A binder for this site had to satisfy two kinds of surface at once. One was a strand, whose backbone could pair with a strand-like stretch of the binder but whose side chains were a mix of greasy and polar. The other was the neighboring helix, with an oily face that wanted hydrophobic cover and a lysine near its end that wanted something different. A flexible, polar loop lay beyond the helix. The target was a DUF2922 domain-containing protein from Selenomonas, and the binder was a nanobody, a single antibody domain. Structures and outcomes alike were computed, not measured, so real binding could differ from everything described here.

Target sequence: MKTLKMVFTLEAGGNITYSLNDPKEGLTRKEVTDVMQTMLDKKAVESAGEIATAIKDAYIYDASRLELE

Starting nanobody sequence: DVQLVESGGGLVQPGGSLRLSCAASGRTISDYAMGWFRQAPGKEREFVVAITWSGGTMDAVSLEGRFTISRDNAKNTVYLQINSLRPEDTAVYYCASSPSPDSLFLALRDGYAYWGQGTLVTVSS

Co-folded model of the target and the binder:
Amino acid sequence: MKTLKMVFTLEAGGNITYSLNDPKEGLTRKEVTDVMQTMLDKKAVESAGEIATAIKDAYIYDASRLELE
Amino acid sequence: DVQLVESGGGLVQPGGSLRLSCAASGRTISDYAMGWFRQAPGKEREFVVAITWSGGTMDAVSLEGRFTISRDNAKNTVYLQINSLRPEDTAVYYCASSPSPDSLFLALRDGYAYWGQGTLVTVSS
């Protein structure tokens, strides 16, 4: 199962992460980072009164379960 | 026209649970992204969770998995399950629907074209 992770740096140095399960196929880094930058520009990313100031990371986490024979 | 109607809000005790409903008309919810936002008194409306047209879900990790979005396409209804309720979860909860199926702007208020009237959740001891 694939999960898109979008990680932001908060003003005071912590992180906030958004996770999207089962992201669409063919998703590019540019598409994701453009969305993340828009979120920053609109000051839409905050946690407990702290706003995000930077993109820290964007990646696909892909994990699966193999059935034992 | 597209209408979204939230229900299920109310007064609950800390540690309790609620399920909110968002009944949609004027569009088929499985063709769009649907989201839940909340607005506490004196605060801006903030993102809670969303579901994409294909069934993928988005949340902020800071909410510790206490908020789960689901949908029943046959009833054209989206749900928000809220568990382990805390006083800071007190807010008006809003359902929203995207303008297009494949929007990635799921956590942005401006990424949604249609909004419900909201349902109040109050958590008190």

Residues are numbered sequentially along each chain as shown, not by an antibody scheme. In the starting model, the binder's second binding loop (CDR2) ran beside the target strand: Thr57 and Asp59 made backbone hydrogen bonds with target Asn21 and Ser19, and Met58 covered target Met6 and Leu20. Framework residue Val61 continued the pairing at target Thr17, while Phe47 and Ala60 lay against target Tyr18. The long third loop (CDR3) covered the helix, with Leu104 on target Leu27 and Val35, Phe105 on Val35 and Thr38, and Leu108 on Met39 and Lys42. Asp110 formed a salt bridge with target Lys42. This design was the first reference.

Checked in silico, the variant combining Asp110Glu and Tyr112Phe looked like a large downgrade in predicted binding, so the reference stayed as it was. In the reference, the binder's Asp110 paired with target Lys42, while Tyr112, also in CDR3, had no steady target contact. The model could not place either new side chain confidently. Glutamate keeps the negative charge but is longer, which may have suited the space poorly; the pairing leaves each substitution's share unknown.

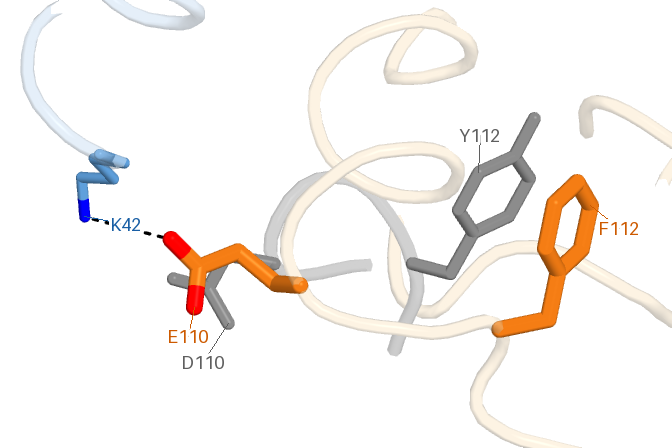
Close-up of Asp110Glu and Tyr112Phe near target Lys42, with old side chains in gray, new ones in orange and target residues in blue. These views use one predicted model apiece and draw its polar contacts as dashes; a bond that most other predictions lack is treated as absent in the text.

Swapping in Leu108Gln and Asp110Arg together was predicted to leave the nanobody a much weaker binder, and neither was kept. Leu108 had covered target Met39 and the carbon chain of Lys42, and Asp110 had supplied the negative charge opposite that lysine. Glutamine is more polar than leucine, and arginine would have set positive against positive, a likely source of repulsion. Neither new residue had a reliable modelled position, so their contacts could not be compared.

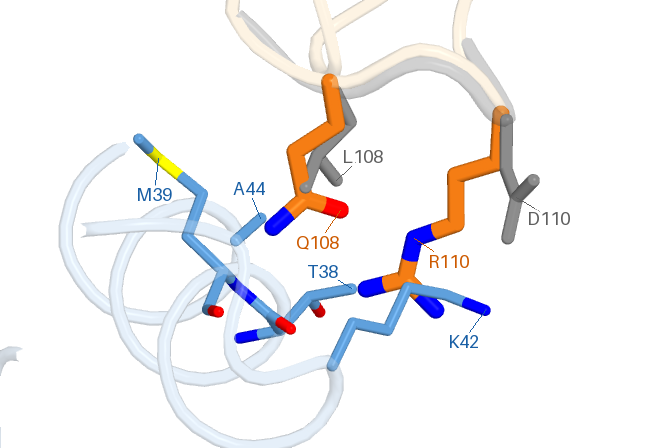
Leu108Gln and Asp110Arg laid onto the earlier design's pose, with target Thr38, Met39, Lys42 and Ala44.

Gly56Phe, relative to the reference, was predicted to be strongly detrimental to binding, and the reference was retained. Gly56 sat in CDR2, only lightly touching target Leu20, Asn21 and Asp22. Phenylalanine put a large aromatic ring where there had been no side chain beyond hydrogen, and its placement was uncertain. Crowding is the likeliest reading, though the model showed no specific clash.

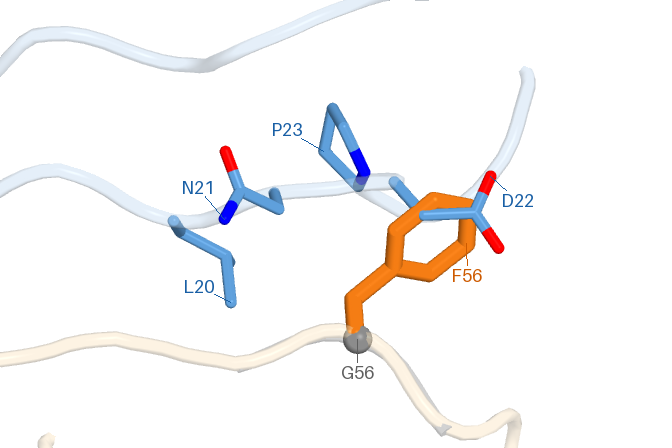
Gly56Phe laid onto the earlier design's pose, with target Leu20, Asn21, Asp22 and Pro23.

Against the target, the Thr57Leu form was predicted to perform about on a par with the reference, which was not replaced. Thr57, in CDR2, had a backbone-to-backbone hydrogen bond with target Asn21 and another hydrogen bond to the same residue. Leu57 kept the backbone pairing, gained a further bond from its own backbone, and laid its side chain against Asn21. Met58 also reached target Tyr18. The exchange of polar for nonpolar side-chain contact probably came out roughly even.

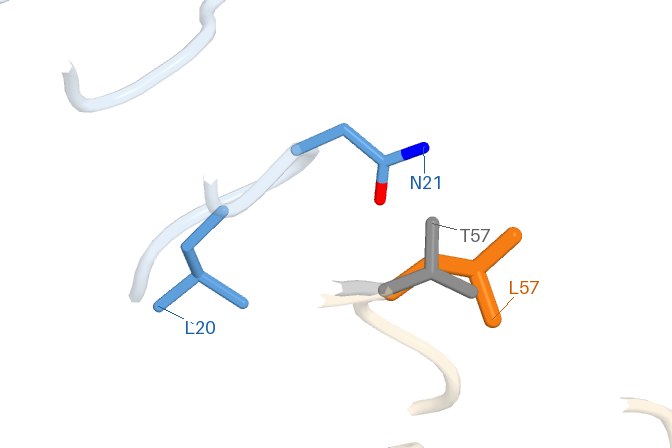
Close-up of Thr57Leu with target Leu20 and Asn21.

Checked in silico, Leu106Tyr with Leu108Ser looked like a large binder downgrade, leaving the reference unchanged. Both positions lay in CDR3: Leu106 made only slight contact with target Leu20, whereas Leu108 covered target Met39 and Lys42. Serine is small and polar, so it probably could not replace leucine's greasy cover. Neither new side chain was placed with confidence, and the effect of Tyr106 could not be separated.

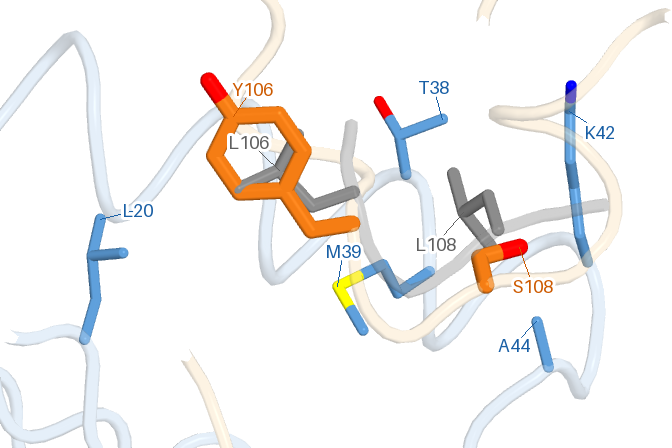
Close-up of Leu106Tyr and Leu108Ser with target Leu20, Thr38, Met39, Lys42 and Ala44.

Swapping in Gly56Phe and Leu108Val was predicted to leave a much weaker binder of the target, and the reference stood. Phe56 again brought a bulky ring to the CDR2 position beside target Leu20, Asn21 and Asp22. Val108 kept a hydrophobic side chain near Met39 and Lys42 but shortened it. The modelled positions were unreliable. Because Gly56Phe alone had already fared as badly, this pair said little about valine at 108.

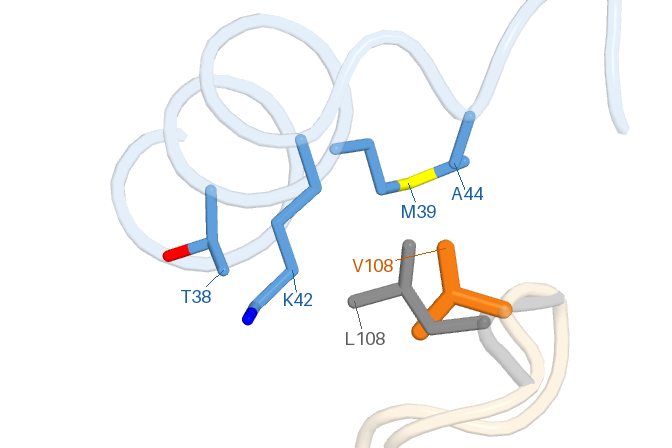
Leu108Val, from the variant that also carried Gly56Phe, laid onto the earlier design's pose with target Thr38, Met39, Lys42 and Ala44.

Leu104Pro with Asp110Tyr was, relative to the reference, predicted to be highly detrimental to binding, and neither substitution was carried forward. In CDR3, Leu104 had filled a greasy patch made by target Leu27 and Val35, while Asp110 had paired with Lys42. Proline offered less side chain and a stiffer backbone, and tyrosine removed the negative charge. Either change could have hurt, but with no dependable placement for the new residues, the cause stayed open.

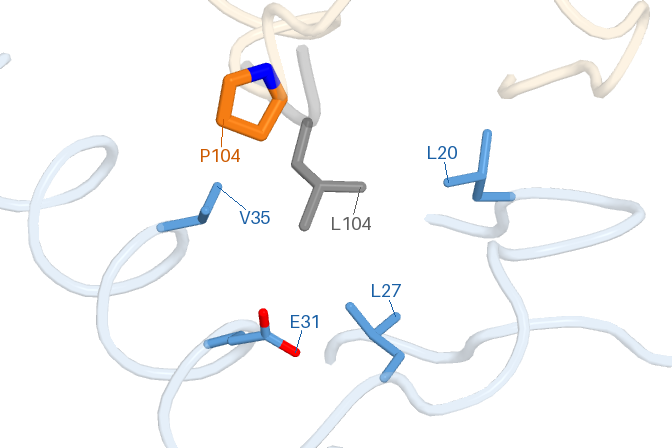
Close-up of Leu104Pro, from the variant that also carried Asp110Tyr, with target Leu20, Leu27, Glu31 and Val35.

Against the target, the Leu104Ile form was predicted to perform worse than the reference, which therefore remained in place. Ile104 still lay against target Val35 but no longer met Leu27. Met58 gained contact with target Tyr18, without an overall benefit. Isoleucine is as hydrophobic as leucine but branches closer to the backbone, so side-chain shape, not greasiness alone, probably mattered here.

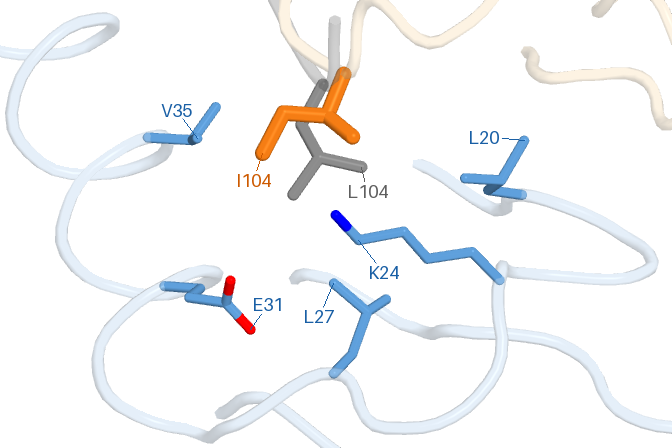
Close-up of Leu104Ile with target Leu20, Lys24, Leu27, Glu31 and Val35.

Checked in silico, Gly56Phe plus Met58Val looked like a large downgrade in predicted binding, and the reference was kept. Gly56 had been a light contact at the strand's end, while Met58 had covered target Met6 and Leu20. Valine is shorter than methionine and would be expected to cover less. Still, neither new residue had a trustworthy position, and Phe56 alone had been just as poor, so Val58 could not be judged separately.

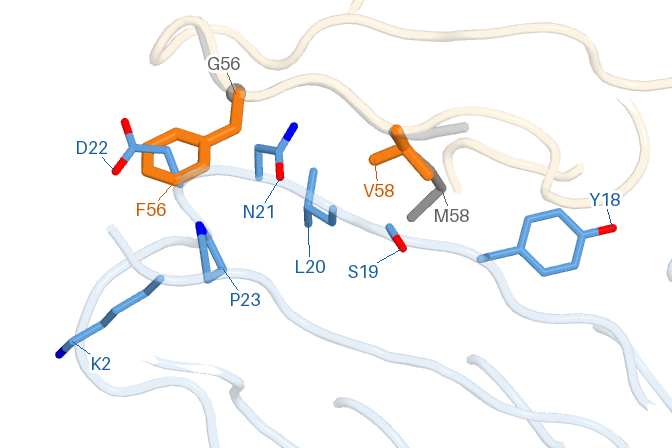
Gly56Phe and Met58Val laid onto the earlier design's pose, with target Lys2, Tyr18, Ser19, Leu20, Asn21, Asp22 and Pro23.

Swapping in Leu104Lys was predicted to leave the nanobody a weaker binder of the target, so the reference was unchanged. Leucine's side chain had rested against target Leu27 and Val35, both hydrophobic. Lysine brought a positive charge to that greasy patch, a likely mismatch. The model gave Lys104 no dependable position, so no replacement contact could be read.

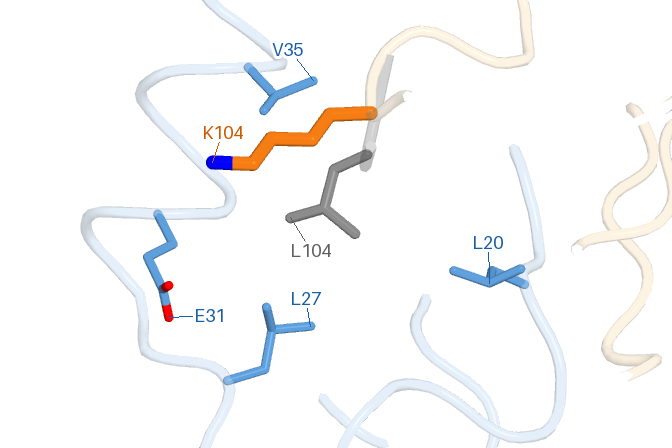
Close-up of Leu104Lys with target Leu20, Leu27, Glu31 and Val35.

Thr57Ser with Met58Pro was, relative to the reference, predicted to be severely detrimental to binding, and the reference remained. Thr57 had bonded to target Asn21 through its backbone and through a further hydrogen bond; Met58 had covered Met6 and Leu20. Serine kept a hydroxyl, but proline stiffened the chain in the middle of the strand pairing, which may have disturbed it. Neither residue's new position was clear, and this pair alone could not assign the loss.

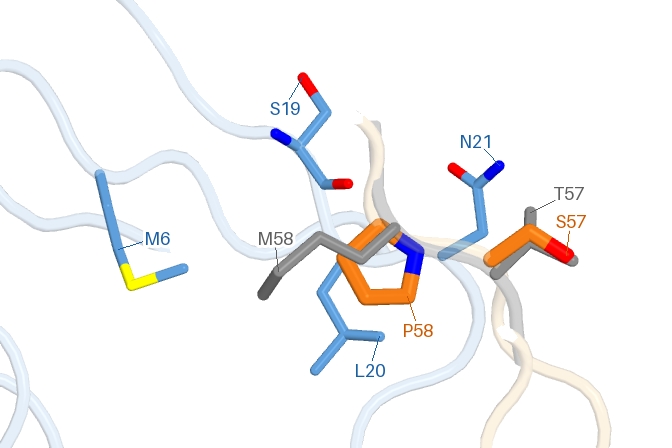
Thr57Ser and Met58Pro laid onto the earlier design's pose, with target Met6, Ser19, Leu20 and Asn21.

Against the target, the Met58Pro form was predicted to perform far worse than the reference, which was retained. This isolated the proline: it was enough by itself to cause a large predicted loss. It replaced the flexible methionine that had covered target Met6 and Leu20, between two binder residues whose backbones paired with the strand. Proline's rigidity is a plausible cause, although its uncertain placement hid which contacts failed.

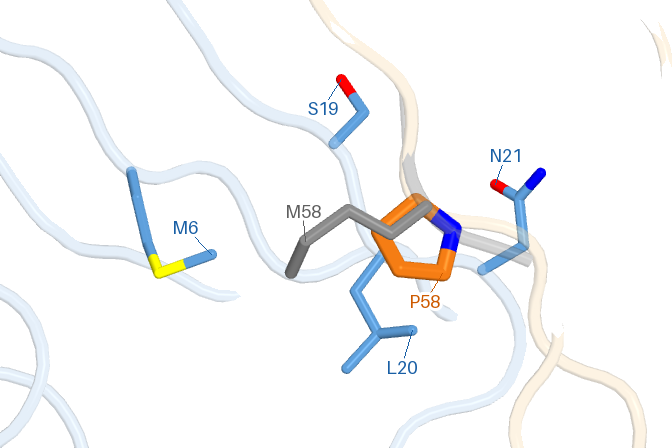
Met58Pro laid onto the earlier design's pose, with target Met6, Ser19, Leu20 and Asn21.

Checked in silico, Gly56Tyr with Leu104Phe looked like a large binder downgrade, and neither substitution entered the reference. Tyr56 put another bulky aromatic near target Leu20, Asn21 and Asp22. Phe104 remained hydrophobic but replaced leucine's compact side chain with a ring near target Leu27 and Val35. Excess bulk at either site may explain the result; uncertain positions for both prevented a firmer division.

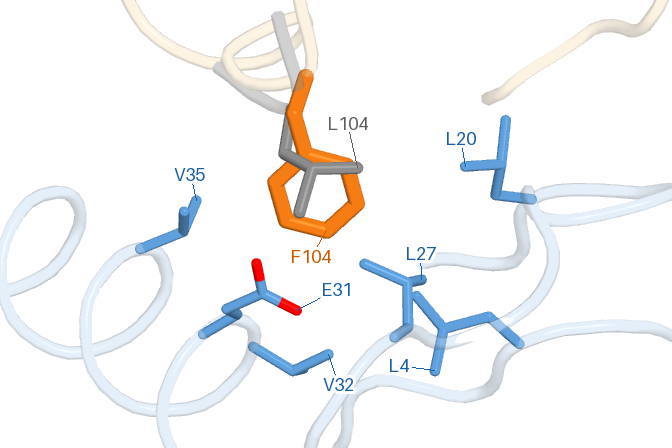
Close-up of Leu104Phe, from the variant that also carried Gly56Tyr, with target Leu4, Leu20, Leu27, Glu31, Val32 and Val35.

Swapping in Ser103Pro was predicted to leave the nanobody a stronger binder of the target, and Pro103 was carried into the new reference. Ser103, in CDR3, had made no steady target contact; Pro103 lay against target Leu20, a sensible match of nonpolar surfaces. Elsewhere, the binder's Lys43 met target Ala48, its Glu44 met target Glu46, and its Glu46 side chain hydrogen-bonded to the backbone of target Ala48. The salt bridge between binder Asp110 and target Lys42 disappeared, yet the predicted balance still improved. Why the distant contacts shifted was not evident.

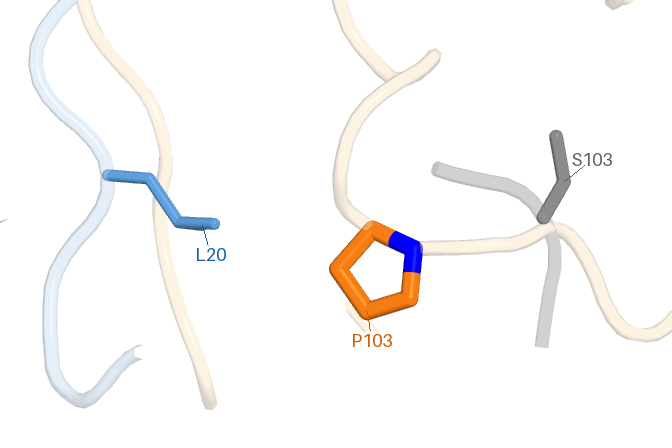
Close-up of Ser103Pro near target Leu20, with the old binder laid onto the new pose.

Gly56Gln with Leu108Tyr was, relative to the reference, predicted to be strongly beneficial for binding, and both substitutions joined Pro103 in the new reference. The Gln56 side chain hydrogen-bonded to the backbone of target Asn21 and Asp22, where glycine had no steady contact. Tyr108 kept the contacts with target Met39 and Lys42 and added Thr38 and Ala44. Leu104 also reached target Val32, while Met58 lost Met6. Polar reach at 56 and broader aromatic cover at 108 both plausibly helped, but their shares were not isolated.

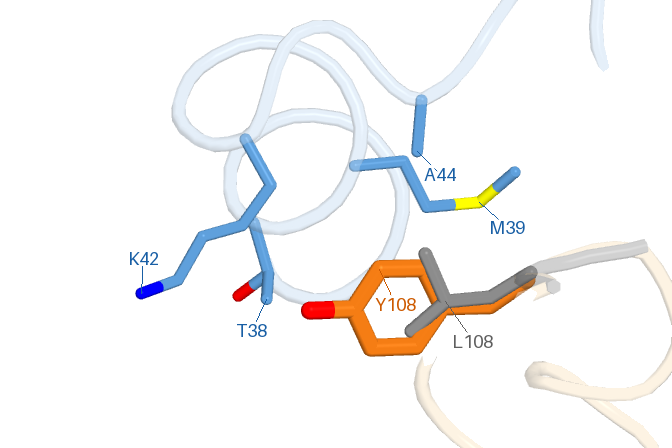
Close-up of Leu108Tyr, from the variant that also carried Gly56Gln, with target Thr38, Met39, Lys42 and Ala44.

Against the target, the Thr52Ser and Asp59Val form was predicted to perform better than the reference, and both substitutions were carried forward. Residue 52 had no steady target contact before or after. Val59 kept the backbone pairing with target Ser19 that Asp59 had made, and Val61 gained contact with Ser19. Gln56 lost its hydrogen bond to the backbone of Asn21 but kept the one to Asp22. Removing a charge beside an uncharged stretch of strand may have helped, though the contacts did not clearly explain the gain.

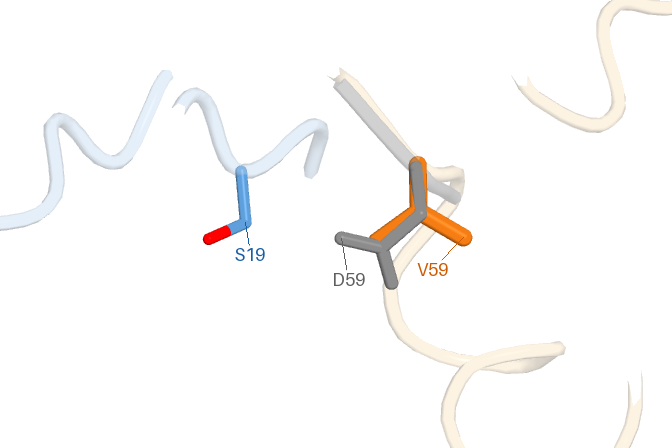
Close-up of Asp59Val, from the variant that also carried Thr52Ser, with target Ser19.

Checked in silico, Val59Thr with Ala107Val looked like a binder downgrade, so the reference kept Val59 and Ala107. Thr59 preserved the backbone bonding with target Ser19. Val107 stayed against target Tyr18 and added Met39, while Met58 regained Met6. Against those gains, Val61 lost Ser19, Tyr108 lost Thr38, and Arg109 lost Ala44. Valine's added bulk may have displaced its CDR3 neighbors, but the two substitutions were not separated.

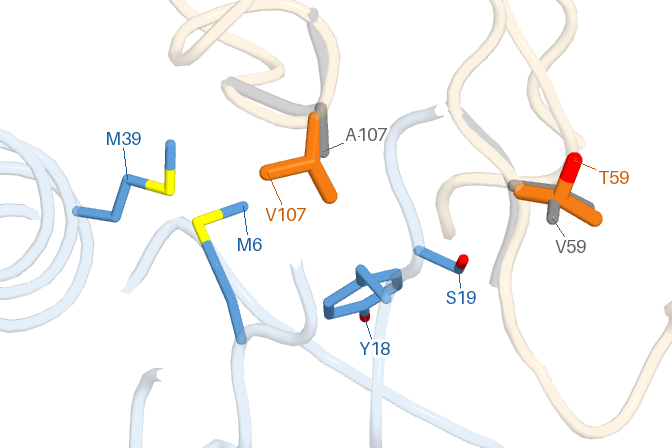
Close-up of Val59Thr and Ala107Val with target Met6, Tyr18, Ser19 and Met39.

Swapping in Ala107Ser and Tyr108Leu was predicted to leave a weaker binder of the target, and the reference stood. Ser107 still touched target Tyr18, but Leu108 met only Lys42, where Tyr108 had also covered Thr38, Met39 and Ala44. Met58 regained Met6 and Phe105 gained Thr38, while Leu104 lost Val32 and Arg109 lost Ala44. The smaller reach of leucine probably contributed, with serine's part unresolved.

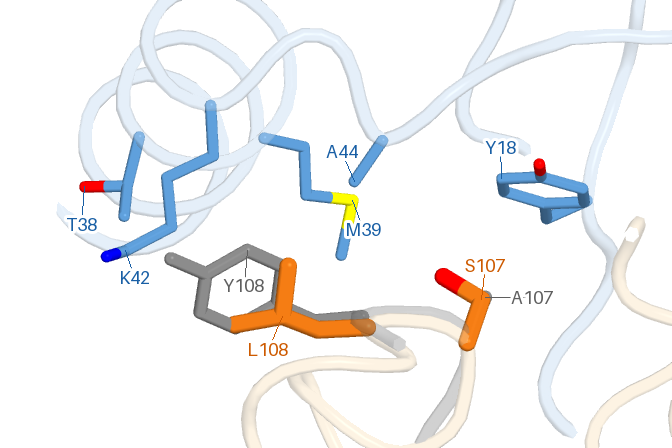
Close-up of Ala107Ser and Tyr108Leu with target Tyr18, Thr38, Met39, Lys42 and Ala44.

Thr57Ser with Ala107Val was, relative to the reference, predicted to be detrimental to binding, and neither was adopted. Ser57 retained the paired backbone bond and another hydrogen bond to target Asn21, but lost the additional bond made by Thr57's backbone. Val107 again touched Tyr18 and Met39, Gln56 gained contact with Asp22, and Met58 regained Met6. The same losses appeared as with Val107 before: Val61 from Ser19, Tyr108 from Thr38, and Arg109 from Ala44. That repetition hinted at valine's bulk, without proving it.

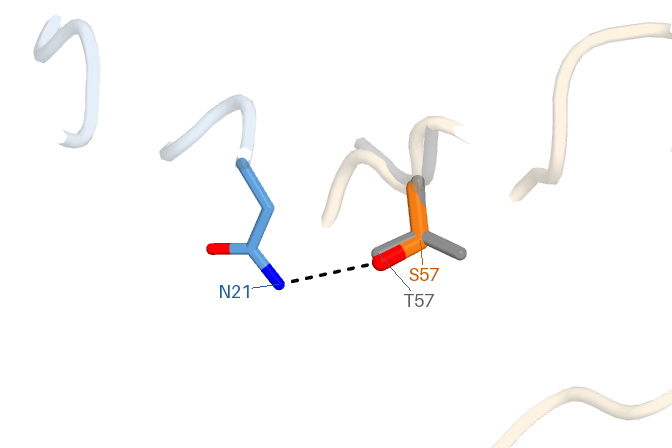
Close-up of Thr57Ser, from the variant that also carried Ala107Val, with target Asn21.

The overall best was therefore the reference carrying Thr52Ser, Gly56Gln, Asp59Val, Ser103Pro and Leu108Tyr, predicted to bind far better than the starting nanobody.

Final nanobody sequence: DVQLVESGGGLVQPGGSLRLSCAASGRTISDYAMGWFRQAPGKEREFVVAISWSGQTMVAVSLEGRFTISRDNAKNTVYLQINSLRPEDTAVYYCASSPSPDPLFLAYRDGYAYWGQGTLVTVSS

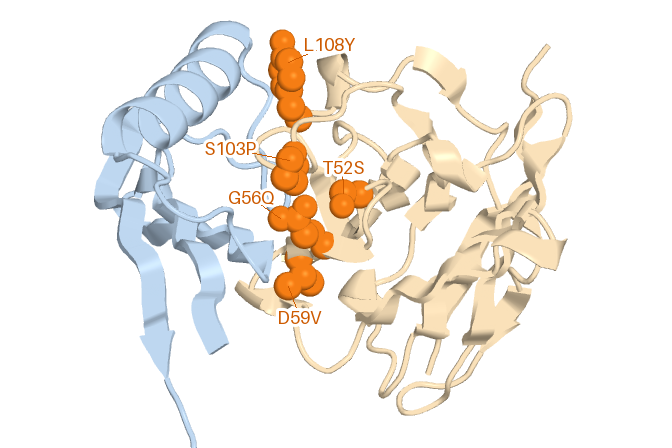
The whole final complex, with the target in pale blue, the binder in pale orange and the side chains that differ from the start as orange spheres.

What this target wanted, as far as the predictions showed, was a binder that paired with its strand and covered its helix without forcing bulk into the join. Along the strand, the predictions favored keeping the backbone bonds of binder residues 57, 59 and 61. Position 57 tolerated leucine in the original background; serine appeared only in losing pairs. Position 58 favored flexible, hydrophobic methionine, and proline there was clearly disfavored. At 59, valine was in a winning pair and threonine in a losing one, so the preference for valine was tentative.

At 56, phenylalanine was strongly disfavored by itself, and tyrosine failed alongside another change. Glutamine, a polar side chain able to reach the target's backbone near Asp22, was the promising choice, though it was tested only with Tyr108. Proline at 103 had the cleanest support, improving the prediction alone while covering target Leu20.

On the helix, position 104 favored leucine: isoleucine and lysine were each worse alone, while proline and phenylalanine fell in much weaker pairs. Position 108 favored a broad aromatic, with tyrosine spanning target Thr38 to Ala44; smaller or more polar replacements fared poorly, always in company with another substitution. Alanine at 107 was best left small, since valine and serine appeared only in weaker pairs. Asp110 remained a caution: every change there came in a much weaker pair, yet its salt bridge was absent from the final model. In that model, the binder's Arg109 instead paired with target Glu46, making the charged loop beyond the helix a contact worth preserving.